The target is a cadherin domain-containing protein from Legionella, and the sequence used here may be just one domain of it. Its binding site is a stretch of beta strand and the adjoining loops, mixing hydrophobic and acidic side chains, with the acidic end of the chain nearby.

Target sequence: MSKPLSSLLICFISSVVFANQGTKSCKPQVVTPIENWEIVAFNTADIPTSHAFQGENLIYSVKAHPHNKVNQVTIDSNNGRIKIKADGKDNFDVLVHVTNKCGSTSTTFNVQIDEED

Starting minibinder, 65 residues long: MRRRGALWQLPIVARDPRRAERAIRRHRERALRQGYEVELAPPRVDEDGVLIYTLYYSRPDPAAQ

Predicted structure:
């Protein structure tokens, strides 16, 4: 009944167990939110996303929703930098998806594009 | 970078300082209505030469009041 015995320690033979013990799992993890961005129209933003994730050999992909096609959203699949070519007023969420051999994860941030005067 | 005490940040990409100033003013006015303090970081330039103005939002420090 008592946890101490736990059990755990025993566990400890295993605590080591967590070889994922650096608390760093092979599966990608979101570790920091990506900040929301604002872009005045007719600019291209270069948005880093790699700081948001922990994991090895990450491959990045991106989806914007709702998506007005005048605003182009792309990502470098290897380094996670997003380019947003902003050409019209909009407000949309950007989903960043990362994957490696162990799994995948994603996180979302918002982009607002303002009209020019 | 991240400022101590900031709750979140908002980077604003704007090539023209006057357009940036308008966006910044709008955000400052909104933040005041919502009870936040806003600090504007010095602008930075990204790898492509584009100017980025970052606002940092915080609540007033109760201990300072």
């Amino acid at each position: 009944m008592s946890k101490p015995l736990s059990s755990l320690l025993i566990c400890f033979i295993s605590s080591v167990v967590f070889a994922n013990q650096g608390t760093k799992s092979c599966k990608p993890q979101v570790v920091t939110p990506i900040e929301n961005w604002e872009i005045v129209a007719f600019n291209t933003a270069d948005i880093p996303t790699s700081h948001a994730f922990q994991g090895e050999n990450l491959i990045y992909s991106v989806k914007a929703h709702p998506h007005n096609k005048v605003n182009q959203v792309t990502i470098d699949s290897n380094n996670g930098r997003i380019k947003i070519k902003a050409d019209g007023k909009d407000n949309f969420d950007v989903l960043v998806h990362v994957t490696n051999k162990c799994g995948s994860t994603s996180t979302t941030f918002n982009v607002q594009i303002d009209e020019e005067d | 970078m991240r400022r101590r005490g900031a709750l979140w940040q908002l980077p604003i990409v704007a090539r023209d300082p006057r357009r940036a100033e308008r966006a910044i003013r709008r955000h400052r006015e909104r933040a005041l209505r919502q009870g936040y303090e806003v600090e504007l970081a010095p602008p930075r330039v990204d790898e492509d030469g584009v100017l980025i103005y970052t606002l940092y939002y915080s609540r007033p420090d109760p201990a300072a009041q």

All structures and binding outcomes described here were predicted by computer, not measured in a lab.

In the starting model, the binder's first strand paired with the target's strand, with backbone hydrogen bonds from binder Pro11 and Val13 to target Glu38 and Val40. Binder Leu10, Pro11, Val13 and Ile52 gathered around target Trp37, while arginines on the binder's first helix reached the target's tail at Asp114, Glu116 and Asp117. Each design below mutated the current lead, the best binder so far, beginning with this one.

## Design 1: Val13Tyr

Relative to the current lead, Val13Tyr made the protein a far poorer predicted binder. Besides pairing backbones with the target, the valine had nestled against target Trp37, Ile39, Asn43 and Ala45. With tyrosine, no reliable bound arrangement emerged. The large aromatic ring probably could not fit there while the strands stayed paired.

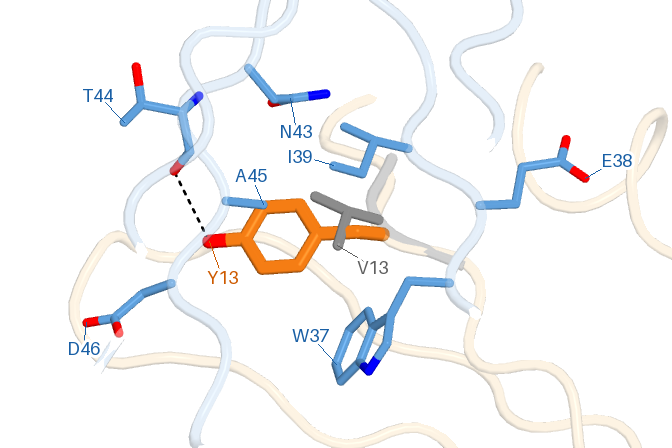
Val13Tyr, with the old side chain in gray, the new one in orange and target residues, including Trp37, Ile39, Asn43 and Ala45, in blue. Only one of the repeated predictions is pictured each time, with dashes for its possible hydrogen bonds; the text goes by what most predictions agree on, which may be fewer bonds.

## Design 2: Pro11Ser and Val50Glu

The Pro11Ser and Val50Glu variant was predicted to bind much worse. Binder Pro11 had rested against target Glu35 and Trp37, while Val50, on the binder's fourth strand, only grazed target Thr44. The variant could not be placed with confidence. Serine offers less hydrophobic surface, and glutamate brings negative charge to an acidic site, so either could be responsible.

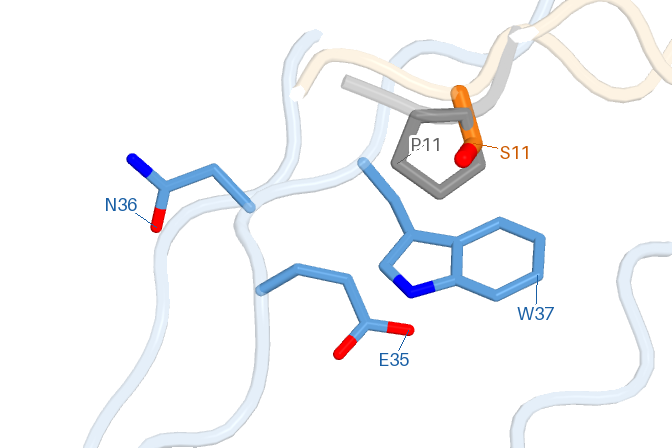
Pro11Ser, with the variant laid onto the earlier design's pose, beside target Glu35, Asn36 and Trp37.

## Design 3: Trp8Leu

With Trp8Leu introduced, computed affinity for the target fell. This position lies early in the binder's first strand, and neither side chain kept a steady contact with the target, so the contacts do not explain the loss.

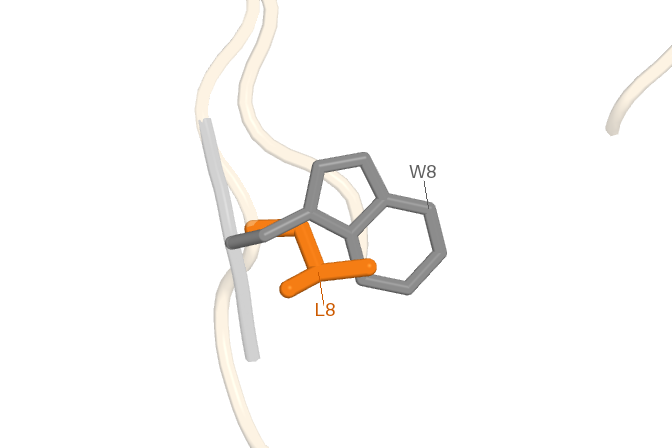
Trp8Leu, with no target residue near enough to draw.

## Design 4: Val50Tyr

Making Val50Tyr sent predicted binding down. The valine had only brushed target Thr44, and the longer tyrosine left the binder without a dependable docking position. A bulky ring may be awkward at this edge of the interface.

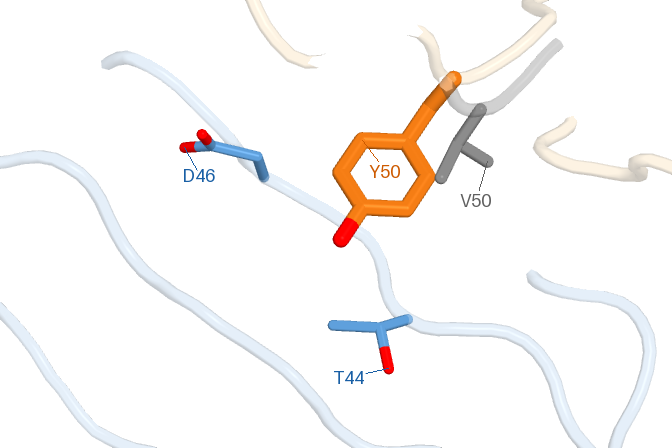
Val50Tyr near target Thr44 and Asp46.

## Design 5: Trp8Leu and Val50Glu

For the Trp8Leu and Val50Glu variant, modelled affinity fell relative to the current lead. Neither original residue had much contact with the target, yet the bound pose became uncertain. Trp8Leu had already hurt alone, so this result says little about the glutamate.

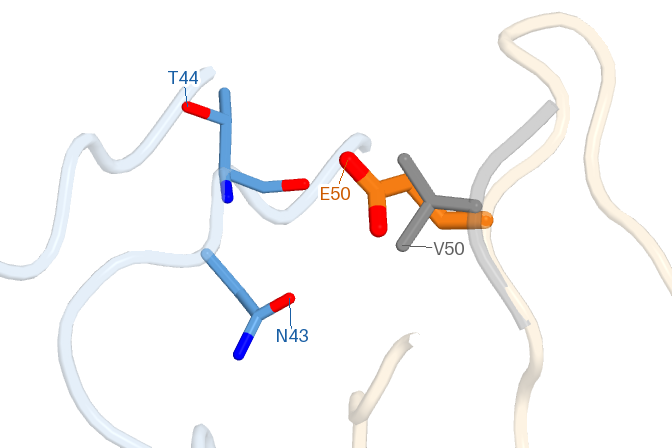
Val50Glu near target Asn43 and Thr44.

## Design 6: Val13Thr and His27Arg

Compared with the current lead, Val13Thr and His27Arg gave a far poorer predicted binder. Threonine keeps valine's branched shape but puts a hydroxyl into the spot beside target Trp37 and Ile39. His27, on the binder's first helix, had touched and hydrogen-bonded to target Glu38, a geometry the longer arginine may not reproduce. No convincing complex emerged, and the two effects cannot be separated.

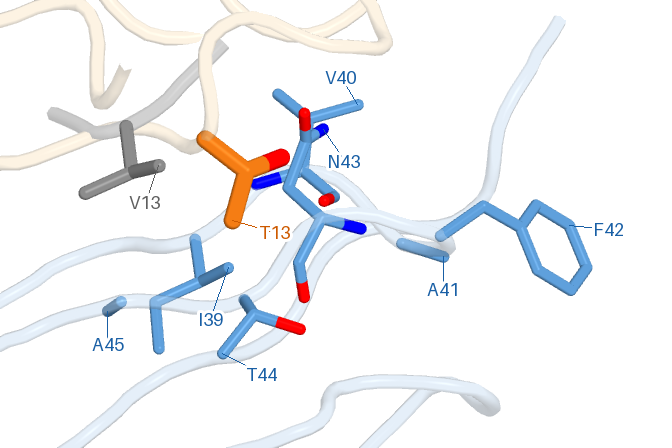
Val13Thr, overlaid on the earlier design's pose, near target Ile39, Val40, Asn43 and Ala45.

## Design 7: Pro11Gln

The Pro11Gln variant bound far worse in the prediction, and its position on the target was unclear. Proline's compact ring had lain against target Glu35 and Trp37 while its backbone bonded to Glu38. Flexible, polar glutamine probably supplied neither that fit nor proline's restraint on the backbone.

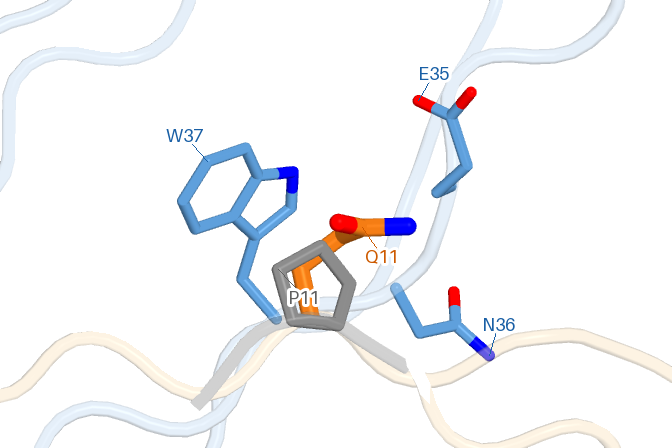
Pro11Gln beside target Glu35, Asn36 and Trp37.

## Design 8: Pro11Trp

With Pro11Trp in place, predicted affinity dropped sharply. Tryptophan offers plenty of hydrophobic surface for target Trp37, but the proline's contacts gave way to an unreliable pose. Together with the glutamine result, this suggests that proline's shape and rigidity mattered more than hydrophobicity alone.

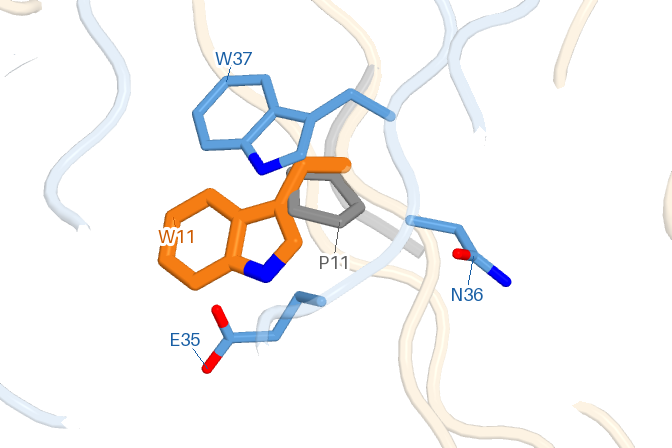
Pro11Trp beside target Glu35, Asn36 and Trp37.

## Design 9: Arg15Gln and Arg26Phe

When Arg15Gln and Arg26Phe were made, computed binding went down. In the loop after the binder's first strand, Arg15 had hydrogen-bonded to target Asn43, and glutamine stayed against that residue with a backbone hydrogen bond. On the helix, phenylalanine gave up arginine's salt bridges to target Glu38 and Asp114 and found no lasting replacement. Removing positive charge beside an acidic surface is a plausible cause, though neither mutation was tested alone.

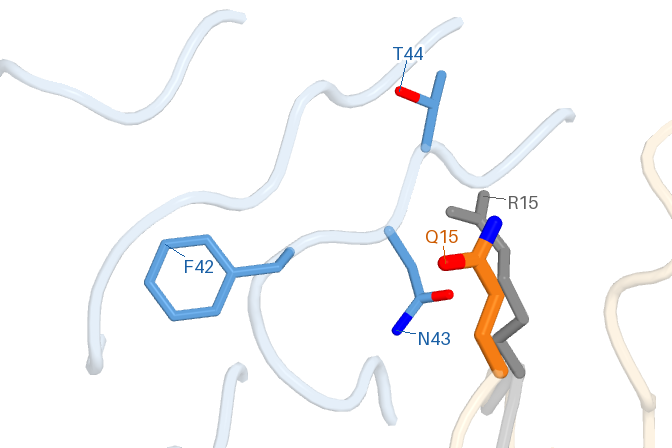
Arg15Gln near target Phe42, Asn43 and Thr44.

## Design 10: Leu10His and Asp48Arg

For the Leu10His and Asp48Arg variant, expected affinity fell far below the current lead's. Binder Leu10 had leaned on target Asn36 and Trp37, while Asp48, in a binder loop, sat near target Asp46 and formed a salt bridge with target Lys83. The variant had no trustworthy pose. Histidine may have spoiled the hydrophobic packing, or arginine may have repelled the lysine.

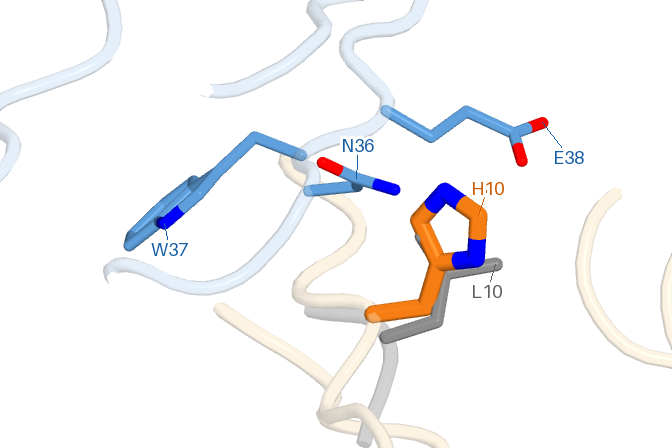
Leu10His beside target Asn36, Trp37 and Glu38.

## Design 11: Arg15Thr and Ile52Phe

Against the current lead, still the starting sequence, Arg15Thr and Ile52Phe made a much weaker predicted binder. Binder Arg15 had bonded to target Asn43, and Ile52, on the binder's fourth strand, had touched target Trp37. The new complex was poorly defined. Phenylalanine could have crowded the tryptophan, but the shorter side chain at position 15 may share the blame.

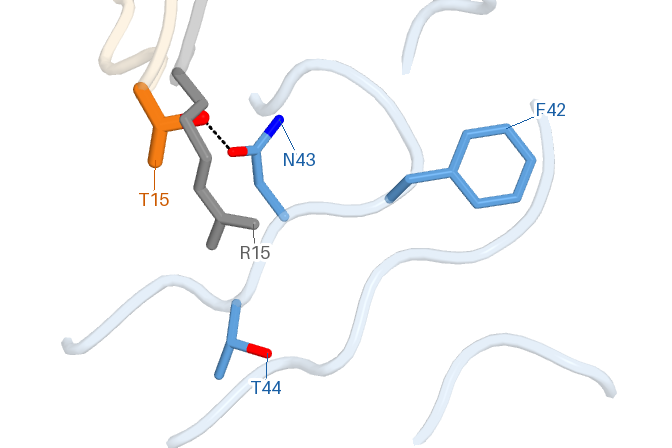
Arg15Thr near target Phe42, Asn43 and Thr44.

## Design 12: Arg26Lys

The Arg26Lys variant was predicted to bind better, and it became the current lead. The arginine's salt bridges to target Glu38 and Asp114 disappeared, and lysine made no persistent contact of its own. Elsewhere, binder Arg15 gained a hydrogen bond to the backbone of target Phe42.

The local contacts do not explain the gain. Unlike the phenylalanine tried earlier, lysine kept a positive charge near the acidic tail, and it may have let the neighboring residues settle more favorably.

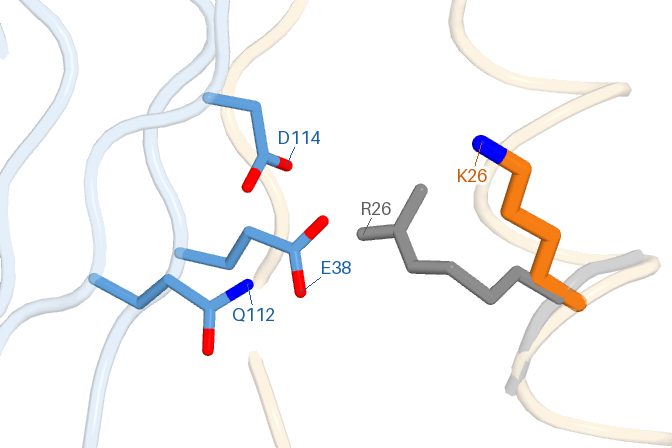
Arg26Lys near target Glu38, Gln112 and Asp114.

## Design 13: Arg19Tyr and Arg22His

With Arg19Tyr and Arg22His added to the binder's first helix, modelled affinity fell. In the current lead, Arg19 formed salt bridges with target Asp114 and Asp117 and hydrogen bonds to the backbone of target Glu115 and Glu116. Binder Arg22 also paired with Asp117.

Tyrosine lay against target Val40, Glu116 and Asp117 without those bonds, and histidine held no steady contact. Binder Arg15 gained a backbone hydrogen bond to target Asn43, apparently too little to replace the charge pairing.

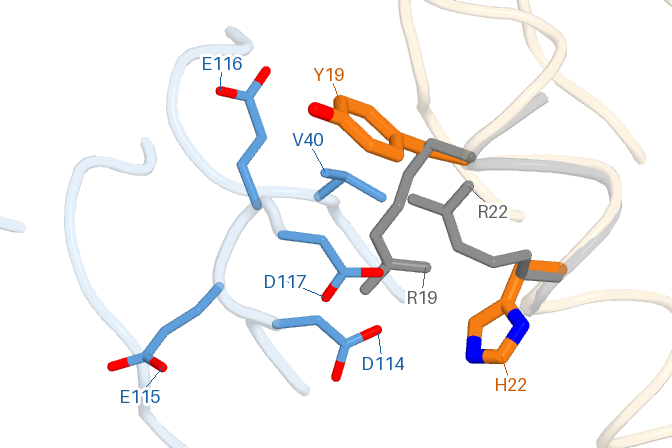
Arg19Tyr and Arg22His with target Val40 and Asp114 through Asp117.

## Design 14: Pro11Asn and Arg19Tyr

Making Pro11Asn and Arg19Tyr drove predicted binding steeply down. Asparagine kept the contact with target Trp37 and the backbone bond to Glu38, and added hydrogen bonds to target Glu35 and the backbone of Asn36. Tyrosine touched only target Val40, losing arginine's hold on the tail. The extra bonds seemingly could not make up for losing the proline ring, the charge, or both.

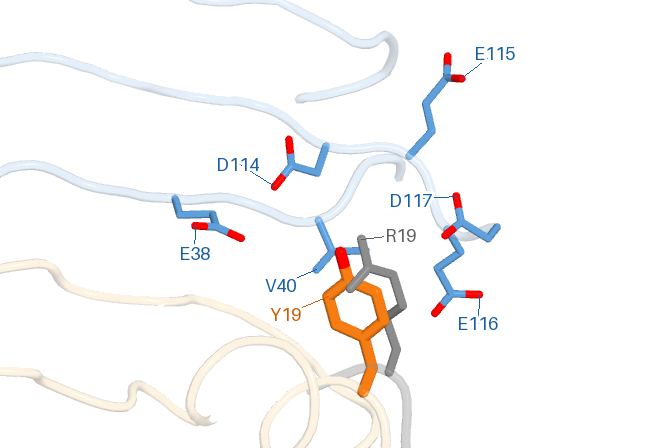
Arg19Tyr with target Glu38, Val40 and Asp114 through Asp117.

## Design 15: Val13Ser and Asp46Lys

Relative to the current lead, Val13Ser and Asp46Lys made a better predicted binder, and both were carried forward alongside Arg26Lys. Serine preserved the strand pairing and the contacts with target Trp37 and Ile39, and added hydrogen bonds to target Asn43. It is smaller than tyrosine or threonine, which may have let it place a hydroxyl without crowding.

On the binder's third strand, Asp46 had faced the target's own Asp46. Lysine turned that repulsion into a salt bridge, although it sat near the positive target Arg81. Elsewhere, binder Gln9 gained a hydrogen bond to target Glu35, and binder Arg19 and Arg22 bonded to the backbones of target Ala41 and Glu116, respectively. The links from binder Arg15 to target Phe42 and binder Asp48 to target Lys83 were lost. Both mutations make chemical sense, but neither can be credited alone.

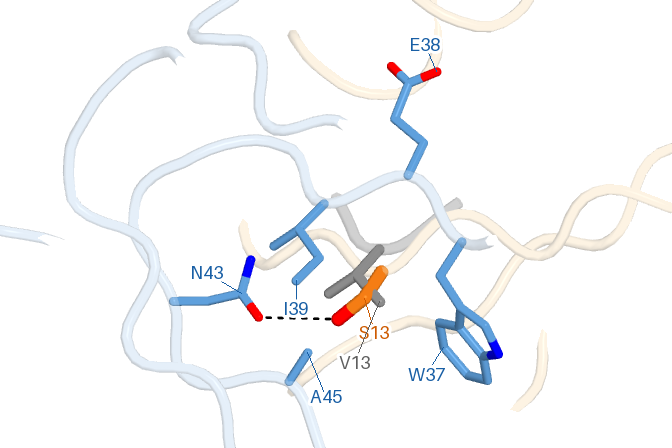
Val13Ser among target Trp37, Glu38, Ile39, Asn43 and Ala45.

## Design 16: Ala14Thr

The Ala14Thr variant was computed to bind far worse than the current lead. Alanine, at the end of the binder's first strand, had sat against target Val40, and threonine left no credible bound pose. A larger, polar side chain may have disturbed this close contact beside the paired backbones.

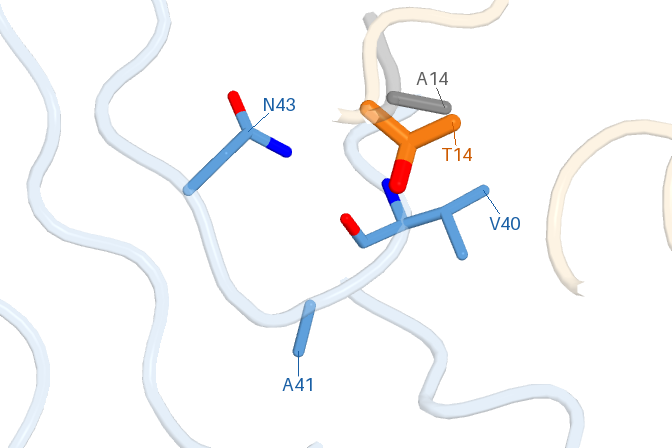
Ala14Thr, superimposed on the earlier design's pose, near target Val40, Ala41 and Asn43.

## Design 17: Ala14Ser and Lys46Gln

For the Ala14Ser and Lys46Gln variant, predicted affinity fell far below that of the current lead. Serine still touched target Val40, while glutamine traded the salt bridge with target Asp46 for packing and a hydrogen bond to its backbone. Binder Leu10 gained contact with target Asn36, but binder Gln9 lost its bond to target Glu35, and binder Arg19 and Ala23 no longer rested on target Glu116. A hydroxyl beside the hydrophobic valine, the missing charge, or both could explain the drop.

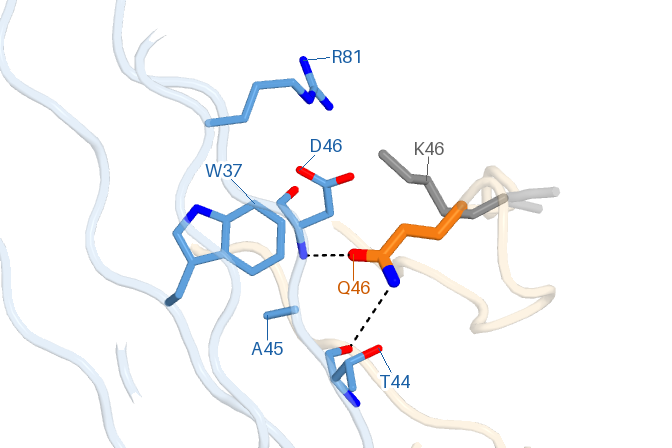
Lys46Gln near target Trp37, Thr44, Ala45, Asp46 and Arg81.

## What this target wants

The best overall was design 15, carrying Val13Ser, Arg26Lys and Asp46Lys. It was predicted to bind far better than the start, with a confidently modelled interface in which binder Lys26 now formed a salt bridge with target Glu116.

Final sequence: MRRRGALWQLPISARDPRRAERAIRKHRERALRQGYEVELAPPRVKEDGVLIYTLYYSRPDPAAQ

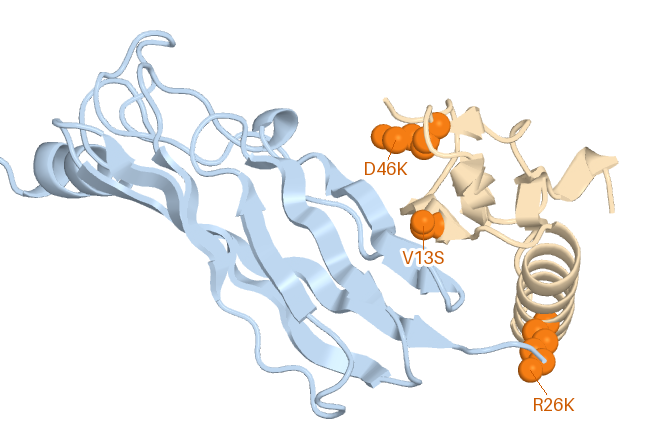
The final complex, with the target in pale blue, the binder in pale orange and the side chains changed from the start as orange spheres.

The predictions favor a binder strand that pairs with target Glu38 and Val40 and carries compact side chains: proline at 11, a small residue such as serine or valine at 13, and alanine at 14. In the best model, binder Leu10 and Ile52 completed the packing around target Trp37, and binder His27 hydrogen-bonded to target Glu38.

Around that core, the predictions favor positive charge on the binder, with arginines at 19 and 22 and lysine at 26 facing the acidic tail, and lysine at 46 facing target Asp46. Much of that evidence came from paired mutations. They disfavor replacing binder Pro11, enlarging Ala14, putting bulky rings at 13 or 50, and trading the helix's charges for aromatic side chains. Even binder Trp8, which had no steady contact with the target, was better kept than changed to leucine.